The target is cytochrome c oxidase assembly factor 6 from Cryptococcaceae: MFGFGSSSSSQPEIEKPAPSREERKACWNSRDIYFGCLDKNKVLQAGDEVRRDTKGNVVPGGVCSTERMGYESNCAKAWVDYFNKRRTLELRRLATIEAAENSGNKDAAEAWRSVGGASKP

The starting binder is an antibody Fv: VH: QVQLVQSGAEVKKPGASVKVSCKASGYSFDIDGANWMRQAPGQGLEWMGWIDDEFNIITYADKFQGRVTFTLDTSISTAYMELSRLRSDDTAVYYCARLSFSSSIPGIIAIWGQGTLVTVSS VL: DVVMTQSPLSLPVTLGQPASISCRSSQSLPEVPLSDFLHWYLQKPGQSPQLLIYEASNRFSGVPDRFSGSGSGTDFTLKISRVEAEDVGVYYCMQDLVNRRTFGQGTKLEIK

Here is the predicted structure of the unmutated complex.
């Protein structure tokens, strides 16, 4: 409830219905497949593996391209952007922990472990 | 339109357990996750943790680890929070909330239940 | 946990005047903008909290434009350009960086 609105009319025609549970699971599964491929190929930021021409158009043949197409077709773009951002966040957290351990700074490493872990890819 | 409807107020003695339910209602709509917060009288909001099938997560805030359990029953679109070994300082309003599925604010807590008062007194 | 610190904790404001609420995070991750994970909620008296500002600066649907959010790094601000009677309540910042969430202590806004 917004607490500020006064209209009793129906929702605007631009409001999109929530995806069904089956649609959400298809999105989750395809995400996990794509992120698994990125992990195997040590790609840190989703999208860096995409090949593009000089005009910015995607060119076929990049690593994980089949998995990416399935993911982007099963998930709304806003959710693709959100999940990609969350993966980057978790990878940065893990890298920060590793760097702290390698330098012997166990207090920093424990601080970053206590922030929590990522959801399953 | 989705609403989260929580179970009614409860009065408990110290040492007991309480189980609060949170049912998604309105349009036919499965619940696949819930965040749980509480608010003691006159105090601020405190996150207790969350359960979510989309992220394959159960996370309990450190303060509640070992005393709280989250479960989902998707067949009846209901999430549950059970808090055990209650103390008087567990007296609070308990809220469930869920992430928005909107494409404009994905993954942000936007839908809250009405709250459930749990009173723990000797 | 990431600790969110709000100030002031109590904010008496004259009707029609501006208000400003600060929120600071105890930590951030390198090269990750915390603003993407910082949100503001308003709890009006007797009500459940409601989303006000998401991702530091975006107004949620139905929120009047007298509300604005800003900030970067670990320091964030919520502003109300002209306080109205319906703005009374407790304002919370909340971070959802990584899979744990924490609220600030809350700022109680009152008309004096």
């Amino acid at each position: 409830m917004f607490g500020f609105g006064s209209s009793s009319s129906s929702q605007p025609e631009i409001e999109k219905p929530a995806p069904s549970r089956e649609e959400r699971k298809a999105c989750w599964n395809s995400r996990d497949i794509y992120f698994g491929c990125l992990d195997k190929n040590k790609v840190l930021q989703a999208g860096d593996e995409v090949r593009r021409d000089t005009k910015g158009n995607v060119v076929p043949g990049g690593v994980c391209s089949t998995e990416r197409m399935g993911y982007e077709s099963n998930c709304a773009k806003a959710w693709v952007d959100y999940f990609n951002k969350r993966r980057t966040l978790e990878l940065r957290r893990l890298a920060t922990i590793e760097a702290a351990e390698n330098s012997g700074n166990k207090d920093a490493a424990e601080a970053w472990r206590s922030v929590g872990g990522a959801s399953k890819p | 339109q989705v609403q989260l409807v929580q179970s009614g107020a409860e009065v408990k003695k110290p040492g007991a357990s309480v189980k609060v339910s949170c049912k998604a209602s309105g349009y036919s709509f499965d619940i696949d996750g819930a965040n749980w917060m509480r608010q003691a009288p006159g105090q601020g909001l405190e996150w207790m943790g969350w359960i979510d099938d989309e992220f394959n997560i159960i996370t309990y805030a450190d303060k509640f680890q070992g005393r709280v359990t989250f479960t989902l029953d998707t067949s009846i679109s209901t999430a549950y929070m059970e808090l055990s070994r209650l103390r008087s300082d567990d007296t609070a309003v308990y809220y469930c909330a869920r992430l928005s599925f909107s494409s404009s604010i994905p993954g942000i807590i936007a839908i809250w239940g009405q709250g459930t008062l749990v009173t723990v007194s000797s | 946990d990431v600790v969110m610190t709000q100030s002031p904790l109590s904010l008496p404001v004259t009707l029609g005047q501006p208000a400003s609420i600060s929120c600071r995070s105890s930590q951030s991750l390198p090269e990750v903008p915390l603003s993407d994970f910082l949100h503001w909620y308003l709890q009006k008296p007797g009500q459940s909290p409601q989303l006000l500002i998401y991702e530091a600066s975006n107004r949620f649907s139905g929120v009047p434009d007298r509300f604005s959010g800003s900030g970067s790094g670990t320091d964030f601000t919520l502003k109300i350009s002209r306080v109205e009677a319906e703005d009374v309540g407790v304002y919370y910042c909340m971070q959802d960086l990584v899979n744990r969430r924490t609220f600030g202590q809350g700022t109680k806004l009152e008309i004096k």

Binder residues carry H: or L: for the heavy or light chain, and target residues have no prefix. Numbering runs sequentially along each chain rather than following an antibody scheme.

The site is mostly helical and rich in positive charge. The heavy chain faces Arg21, Arg24 and Arg31, along with an aromatic patch of Trp28, Trp79, Tyr82 and Phe83. The light chain loops cover the stretch from Lys85 to Arg93 and reach Trp112 and Val115, while the light framework surrounds Phe4. All structures and binding changes here are a computational model's predictions, not measurements.

## Variant 1: L:P30Y and L:E55D

L:Pro30 in CDR-L1 grazes Arg92 and Thr96, and L:Glu55 in CDR-L2 just reaches Lys85. With tyrosine and aspartate in their places, the variant ranks far lower than the start, which is kept. Its pose is too uncertain to interpret. Proline restricts the backbone and may hold CDR-L1 in shape, but either mutation could be responsible.

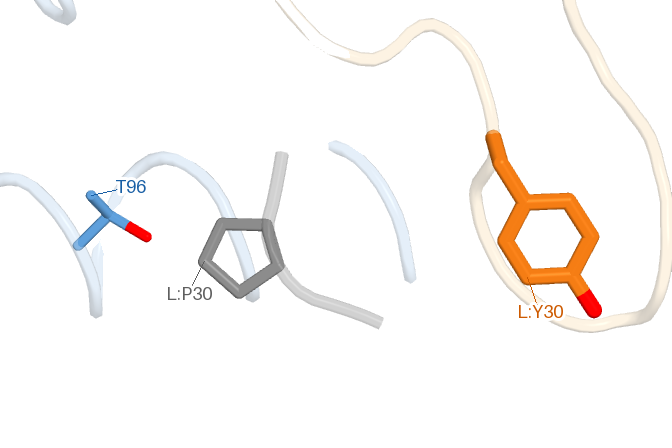
L:P30Y near Thr96, with the variant laid onto the earlier pose, the old side chain gray, the new one orange and the target blue. Here and below, any dashes link polar atoms that lie close in one sampled model; the description keeps to bonds found in a majority of the models.

## Variant 2: H:D30Q and H:S100D

Both positions are peripheral: H:Asp30 in CDR-H1 brushes Arg21 and Arg24, and H:Ser100 in CDR-H3 brushes Trp79. The ranking hardly moves, so the start remains the best design so far. The new glutamine and aspartate make the same faint contacts, probably too faint for their change in charge to matter much.

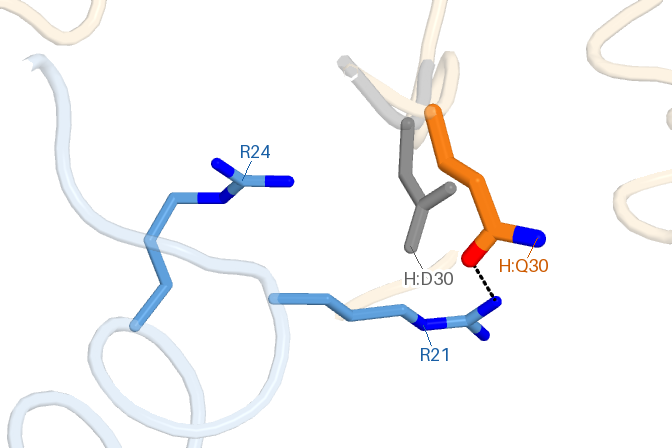
H:D30Q beside Arg21 and Arg24.

## Variant 3: H:F101L and H:S103R

In CDR-H3, H:Phe101 lies against Arg24 and Trp79, with a backbone hydrogen bond to the latter, while H:Ser103 only skims Ala78. Changing them to leucine and arginine brings a predicted gain, and both mutations carry forward.

H:Leu101 keeps the packing, and the backbone bond to Trp79 now comes from H:Ser102. H:Arg103 stretches along Lys16, Pro19 and Ala76, hydrogen bonds to the Pro17 backbone and forms a salt bridge with Glu23. This added reach likely explains the gain, though the leucine may contribute.

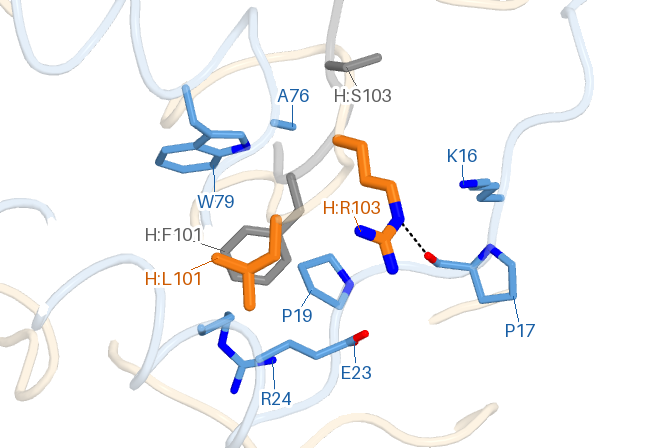
H:S103R and H:F101L among Lys16, Pro17, Pro19, Glu23, Arg24, Ala76 and Trp79.

## Variant 4: H:E54D and L:Q27F

H:Glu54 in CDR-H2 pairs with Arg21 and rests on Trp28. L:Gln27 in CDR-L1 makes only glancing contact with Ala111 and Val115. The variant ranks higher and becomes the best design so far.

The shorter H:Asp54 pairs with Arg24 and stays on Trp28, adding a backbone hydrogen bond to it, although H:Asp53 loses its salt bridge to Arg21. L:Phe27 settles against Trp112 and Val115, a hydrophobic surface that plausibly suits a ring better than an amide. Either change could be behind the result.

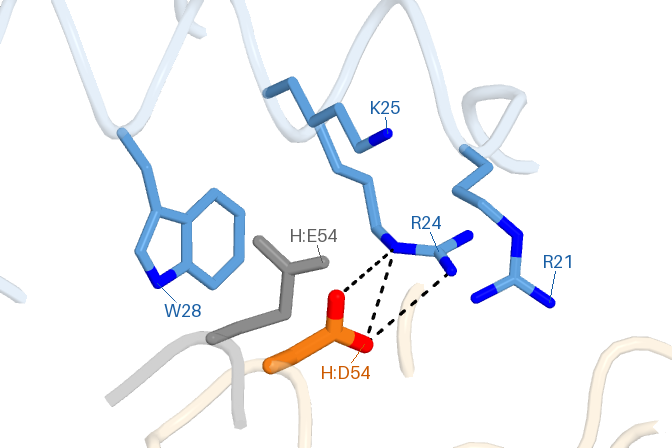
H:E54D with Arg21, Arg24, Lys25 and Trp28.

## Variant 5: L:L29P and L:R100L

L:Leu29 in CDR-L1 contacts Arg93, Thr96 and Trp112, and L:Arg100 in CDR-L3 hydrogen bonds to the Gly117 backbone. There is no clear predicted gain or loss, and neither mutation is kept. L:Pro29 retains only Trp112, while L:Leu100 lies against Val115 and Gly117. New packing in one loop may offset what the other gives up.

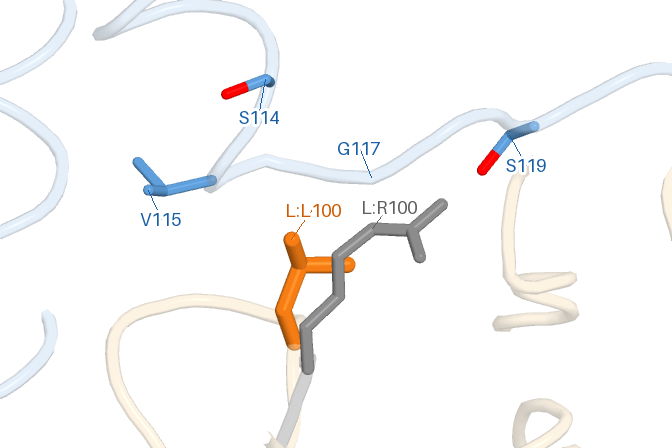
L:R100L near Ser114, Val115 and Gly117.

## Variant 6: H:T59Y and L:F37D

H:Thr59 in CDR-H2 sits at the edge of Gly117 and Ala118, whereas L:Phe37 in CDR-L1 covers Lys85, Arg86 and Leu89. This pair ranks lower and is dropped. H:Tyr59 touches Gly117, and L:Asp37 trades the ring's packing for a salt bridge with Lys85. Lysine and arginine have long nonpolar stems, so covering them may be worth more here than matching their charge.

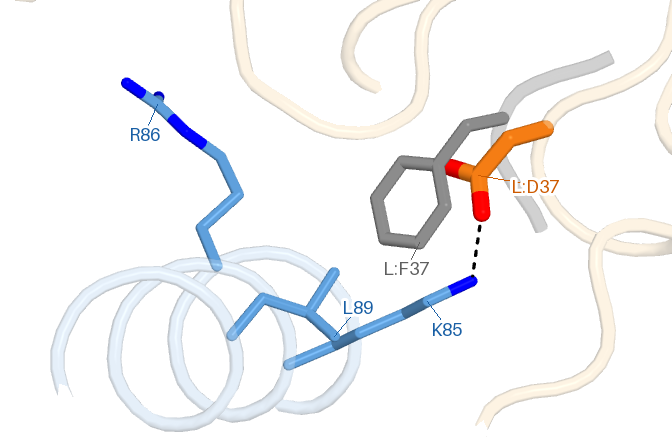
L:F37D facing Lys85, Arg86 and Leu89.

## Variant 7: H:R103E and H:I108V

One mutation reverses the charge of H:Arg103, the partner of Glu23 and the Pro17 backbone. The other trims H:Ile108, a CDR-H3 residue with no lasting target contact. The result is a predicted loss, and both are discarded. H:Glu103 keeps only Lys16 and Ala76, H:Val108 stays out of contact, and the pose shifts. Placing an acid near Glu23 is the likelier cause.

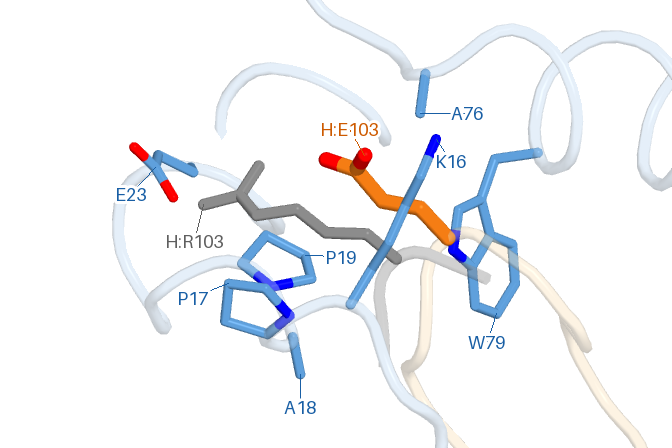
H:R103E with Lys16, Pro17, Pro19, Glu23 and Ala76.

## Variant 8: H:T59H and H:P106Y

The peripheral H:Thr59 becomes histidine, and H:Pro106, which sits on Ala78, Trp79 and Tyr82 from CDR-H3, becomes tyrosine. The variant ranks about level and is not adopted. H:His59 has no stable contact. H:Tyr106 hydrogen bonds to Trp28 and meets Trp79, Tyr82 and Phe83, but H:Asp54 loses its bond to Trp28 and H:Phe55 leaves Trp79. The tyrosine may simply compete with its neighbors.

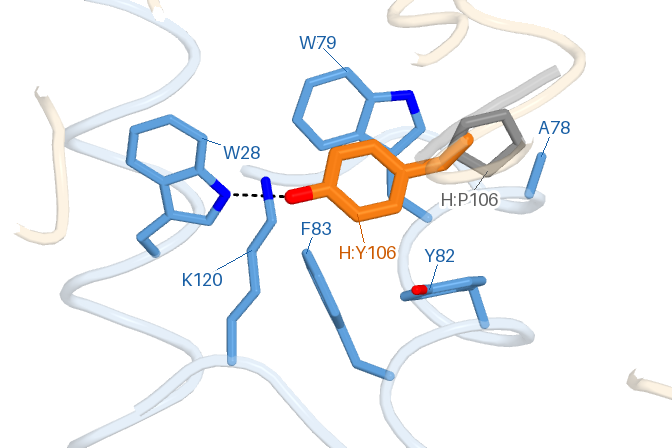
H:P106Y among Trp28, Ala78, Trp79, Tyr82 and Phe83.

## Variant 9: H:R103G and L:L97G

Glycine replaces both H:Arg103, with its reach to Pro17 and Glu23, and L:Leu97, which leans on Leu89 from CDR-L3. The design ranks lower, so both side chains stay. Each glycine makes only passing contact with the target. Lost packing, the missing salt bridge and looser loops could all contribute.

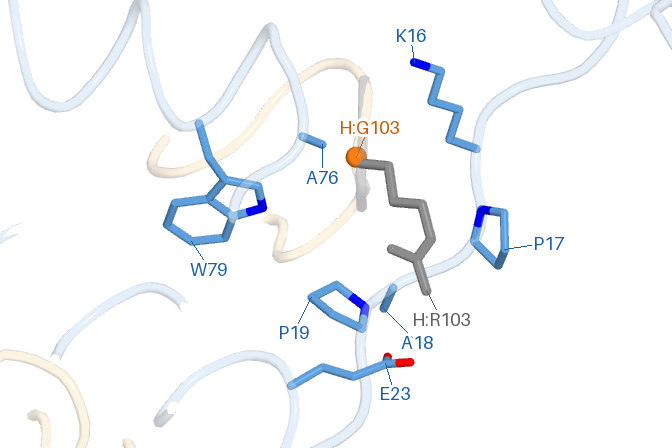
H:R103G near Lys16, Pro17, Glu23, Ala76 and Trp79.

## Variant 10: L:E55W and L:R100T

In the best design so far, L:Glu55 forms a salt bridge with Lys85 and L:Arg100 bonds to the Gly117 backbone. Replacing them leaves the ranking essentially unchanged, and the pair is set aside. L:Trp55 finds no regular partner, while L:Thr100 packs against Val115 and hydrogen bonds to its backbone. Either the salt bridge matters little or the new contacts compensate.

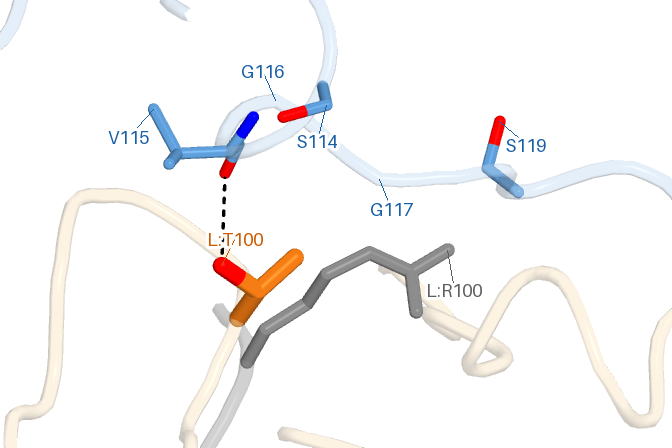
L:R100T alongside Ser114, Val115, Gly116 and Gly117.

## Variant 11: L:F27W and L:D96S

L:Phe27 rests on Trp112 and Val115. L:Asp96 in CDR-L3 holds Arg86 through a salt bridge and a backbone hydrogen bond. A predicted loss follows, and neither mutation carries forward. L:Trp27 keeps the same partners, but L:Ser96 disengages from the target. Removing a negative charge beside this basic helix seems the more probable cause.

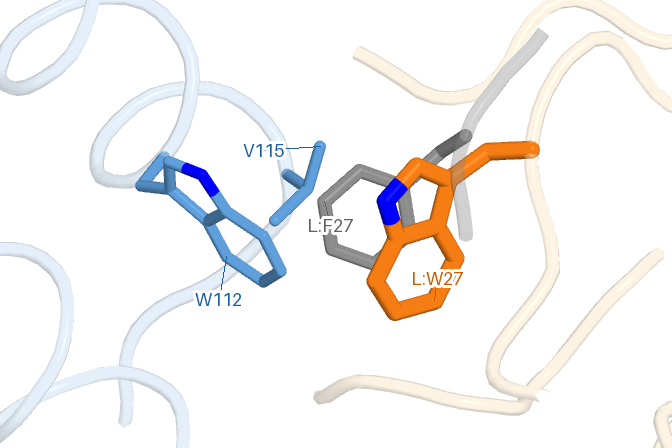
L:F27W against Trp112 and Val115.

## Variant 12: H:S104W and L:D96Y

Large aromatics replace H:Ser104 in CDR-H3, which hydrogen bonds to Glu15, and L:Asp96, the partner of Arg86. The predicted loss is large, and the variant is dropped. H:Trp104 lies against Glu13, L:Tyr96 turns to Tyr82, and H:Asp54 loses its bonds to Arg24 and Trp28. The extra bulk may disturb the wider interface, on top of the lost charge.

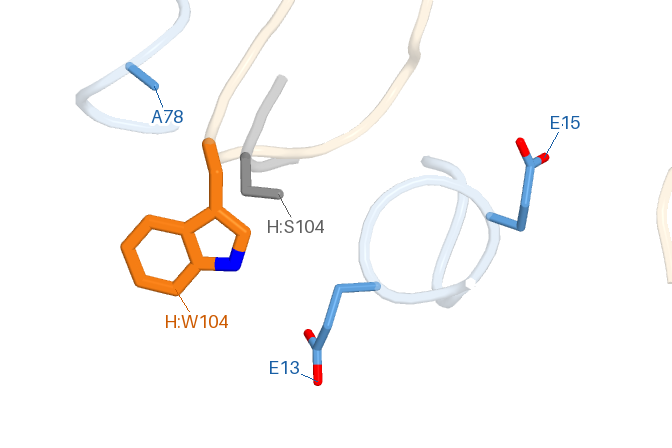
H:S104W with Glu13, Glu15 and Ala78.

## Variant 13: H:F55E and H:G107I

H:Phe55 in CDR-H2 contacts Trp28, Trp79 and Tyr82, while H:Gly107 in CDR-H3 hardly reaches the last two. This variant ranks higher and is the new best design so far.

H:Ile107 nestles against Trp28, Trp79, Tyr82 and Phe83, with a backbone hydrogen bond to Tyr82. H:Glu55 stays on Trp28, hydrogen bonds to it and pairs with Arg31, and H:Asp53 regains Arg21. The mutations may be complementary, with isoleucine taking over the aromatic patch as glutamate meets its charged rim. Neither is tested alone.

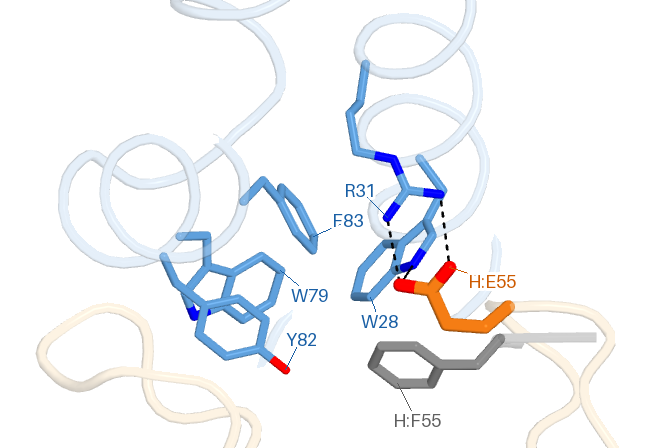
H:F55E with Trp28, Arg31, Trp79, Tyr82 and Phe83.

## Variant 14: H:D30R and H:R103K

H:Asp30, on the fringe of Arg21 and Arg24, becomes arginine, and H:Arg103, bonded to Pro17 and Glu23, becomes lysine. The combination ranks lower and is not kept. H:Arg30 brings positive charge close to both target arginines. H:Lys103 touches Pro19, Ala76 and Trp79 but makes neither polar bond. Repulsion, the loss of arginine's longer, forked side chain, or both could be responsible.

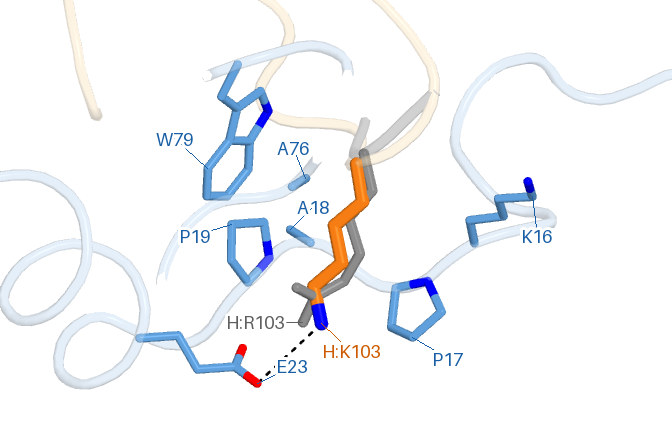
H:R103K near Pro17, Pro19, Glu23, Ala76 and Trp79.

## Variant 15: L:D96E and L:R100N

L:Asp96 pairs with Arg86, and L:Arg100 now lies along Gly116 and Gly117. With glutamate and asparagine there, the design ranks about the same, and the best design so far stands. L:Asn100 makes only light contact. L:Glu96 leaves Arg86 to pack against and hydrogen bond with Tyr82, much as tyrosine does in variant 12. This suggests that negative charge here matters more than the particular salt bridge.

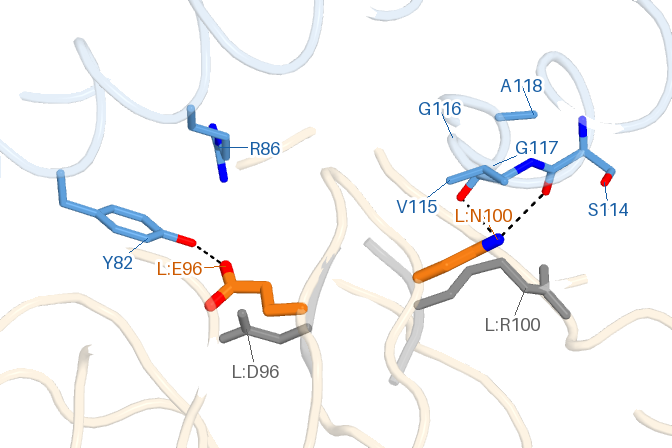
L:R100N and L:D96E with Tyr82, Arg86 and Ser114 through Ala118.

## Variant 16: H:F29S and H:S102G

H:Phe29 in CDR-H1 has no persistent target contact, and H:Ser102 makes a backbone hydrogen bond to Trp79. Shrinking both gives a predicted loss, so neither change is kept. H:Gly102 loses that bond, H:Asp54 switches from Arg24 to Arg31, and H:Glu55 loses its hydrogen bond to Trp28. The original residues may support the loops' shapes, though the contacts cannot establish this.

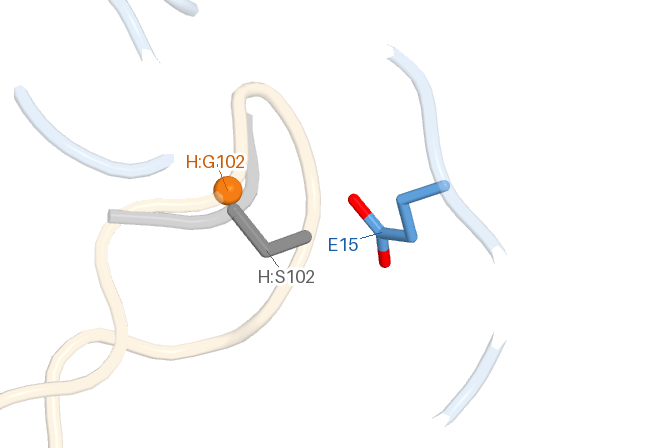
H:S102G near Glu15.

## The final design

The overall best is variant 13, which carries H:E54D, H:F55E, H:F101L, H:S103R, H:G107I and L:Q27F. It ranks far higher than the start, and its interface is predicted with confidence.

Its sequence is: VH: QVQLVQSGAEVKKPGASVKVSCKASGYSFDIDGANWMRQAPGQGLEWMGWIDDDENIITYADKFQGRVTFTLDTSISTAYMELSRLRSDDTAVYYCARLSLSRSIPIIIAIWGQGTLVTVSS VL: DVVMTQSPLSLPVTLGQPASISCRSSFSLPEVPLSDFLHWYLQKPGQSPQLLIYEASNRFSGVPDRFSGSGSGTDFTLKISRVEAEDVGVYYCMQDLVNRRTFGQGTKLEIK

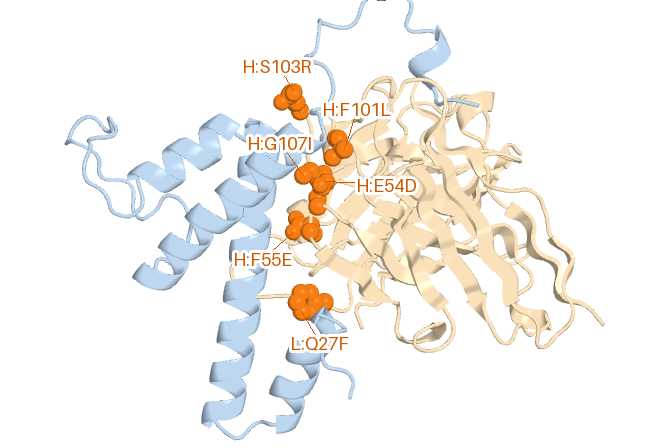
The final complex, with the target pale blue, the binder pale orange and side chains that differ from the start as orange spheres.

## What this target wants

The predictions favor hydrophobic packing bordered by acids, although paired mutations make each position's role an inference. On the heavy chain, that means aliphatic side chains at H:101 and H:107 against the aromatic patch, and acids at H:32, H:53, H:54 and H:55 facing Arg21, Arg24 and Arg31. Arginine is favored at H:103, where it alone among the residues tried engages both Glu23 and the Pro17 backbone.

On the light chain, the predictions favor an aromatic ring at L:27 for Trp112 and Val115, nonpolar cover from L:37 and L:97 around Leu89, and an acid at L:96 near Arg86. L:100 appears to tolerate varied side chains.

The predicted losses argue against positive charge at H:30, an acid at L:37, and bulky aromatics at H:104 and L:96 together. They also suggest caution with residues that may shape the loops, such as L:Pro30, H:Phe29 and H:Ser102, even when their side chains have little contact with the target.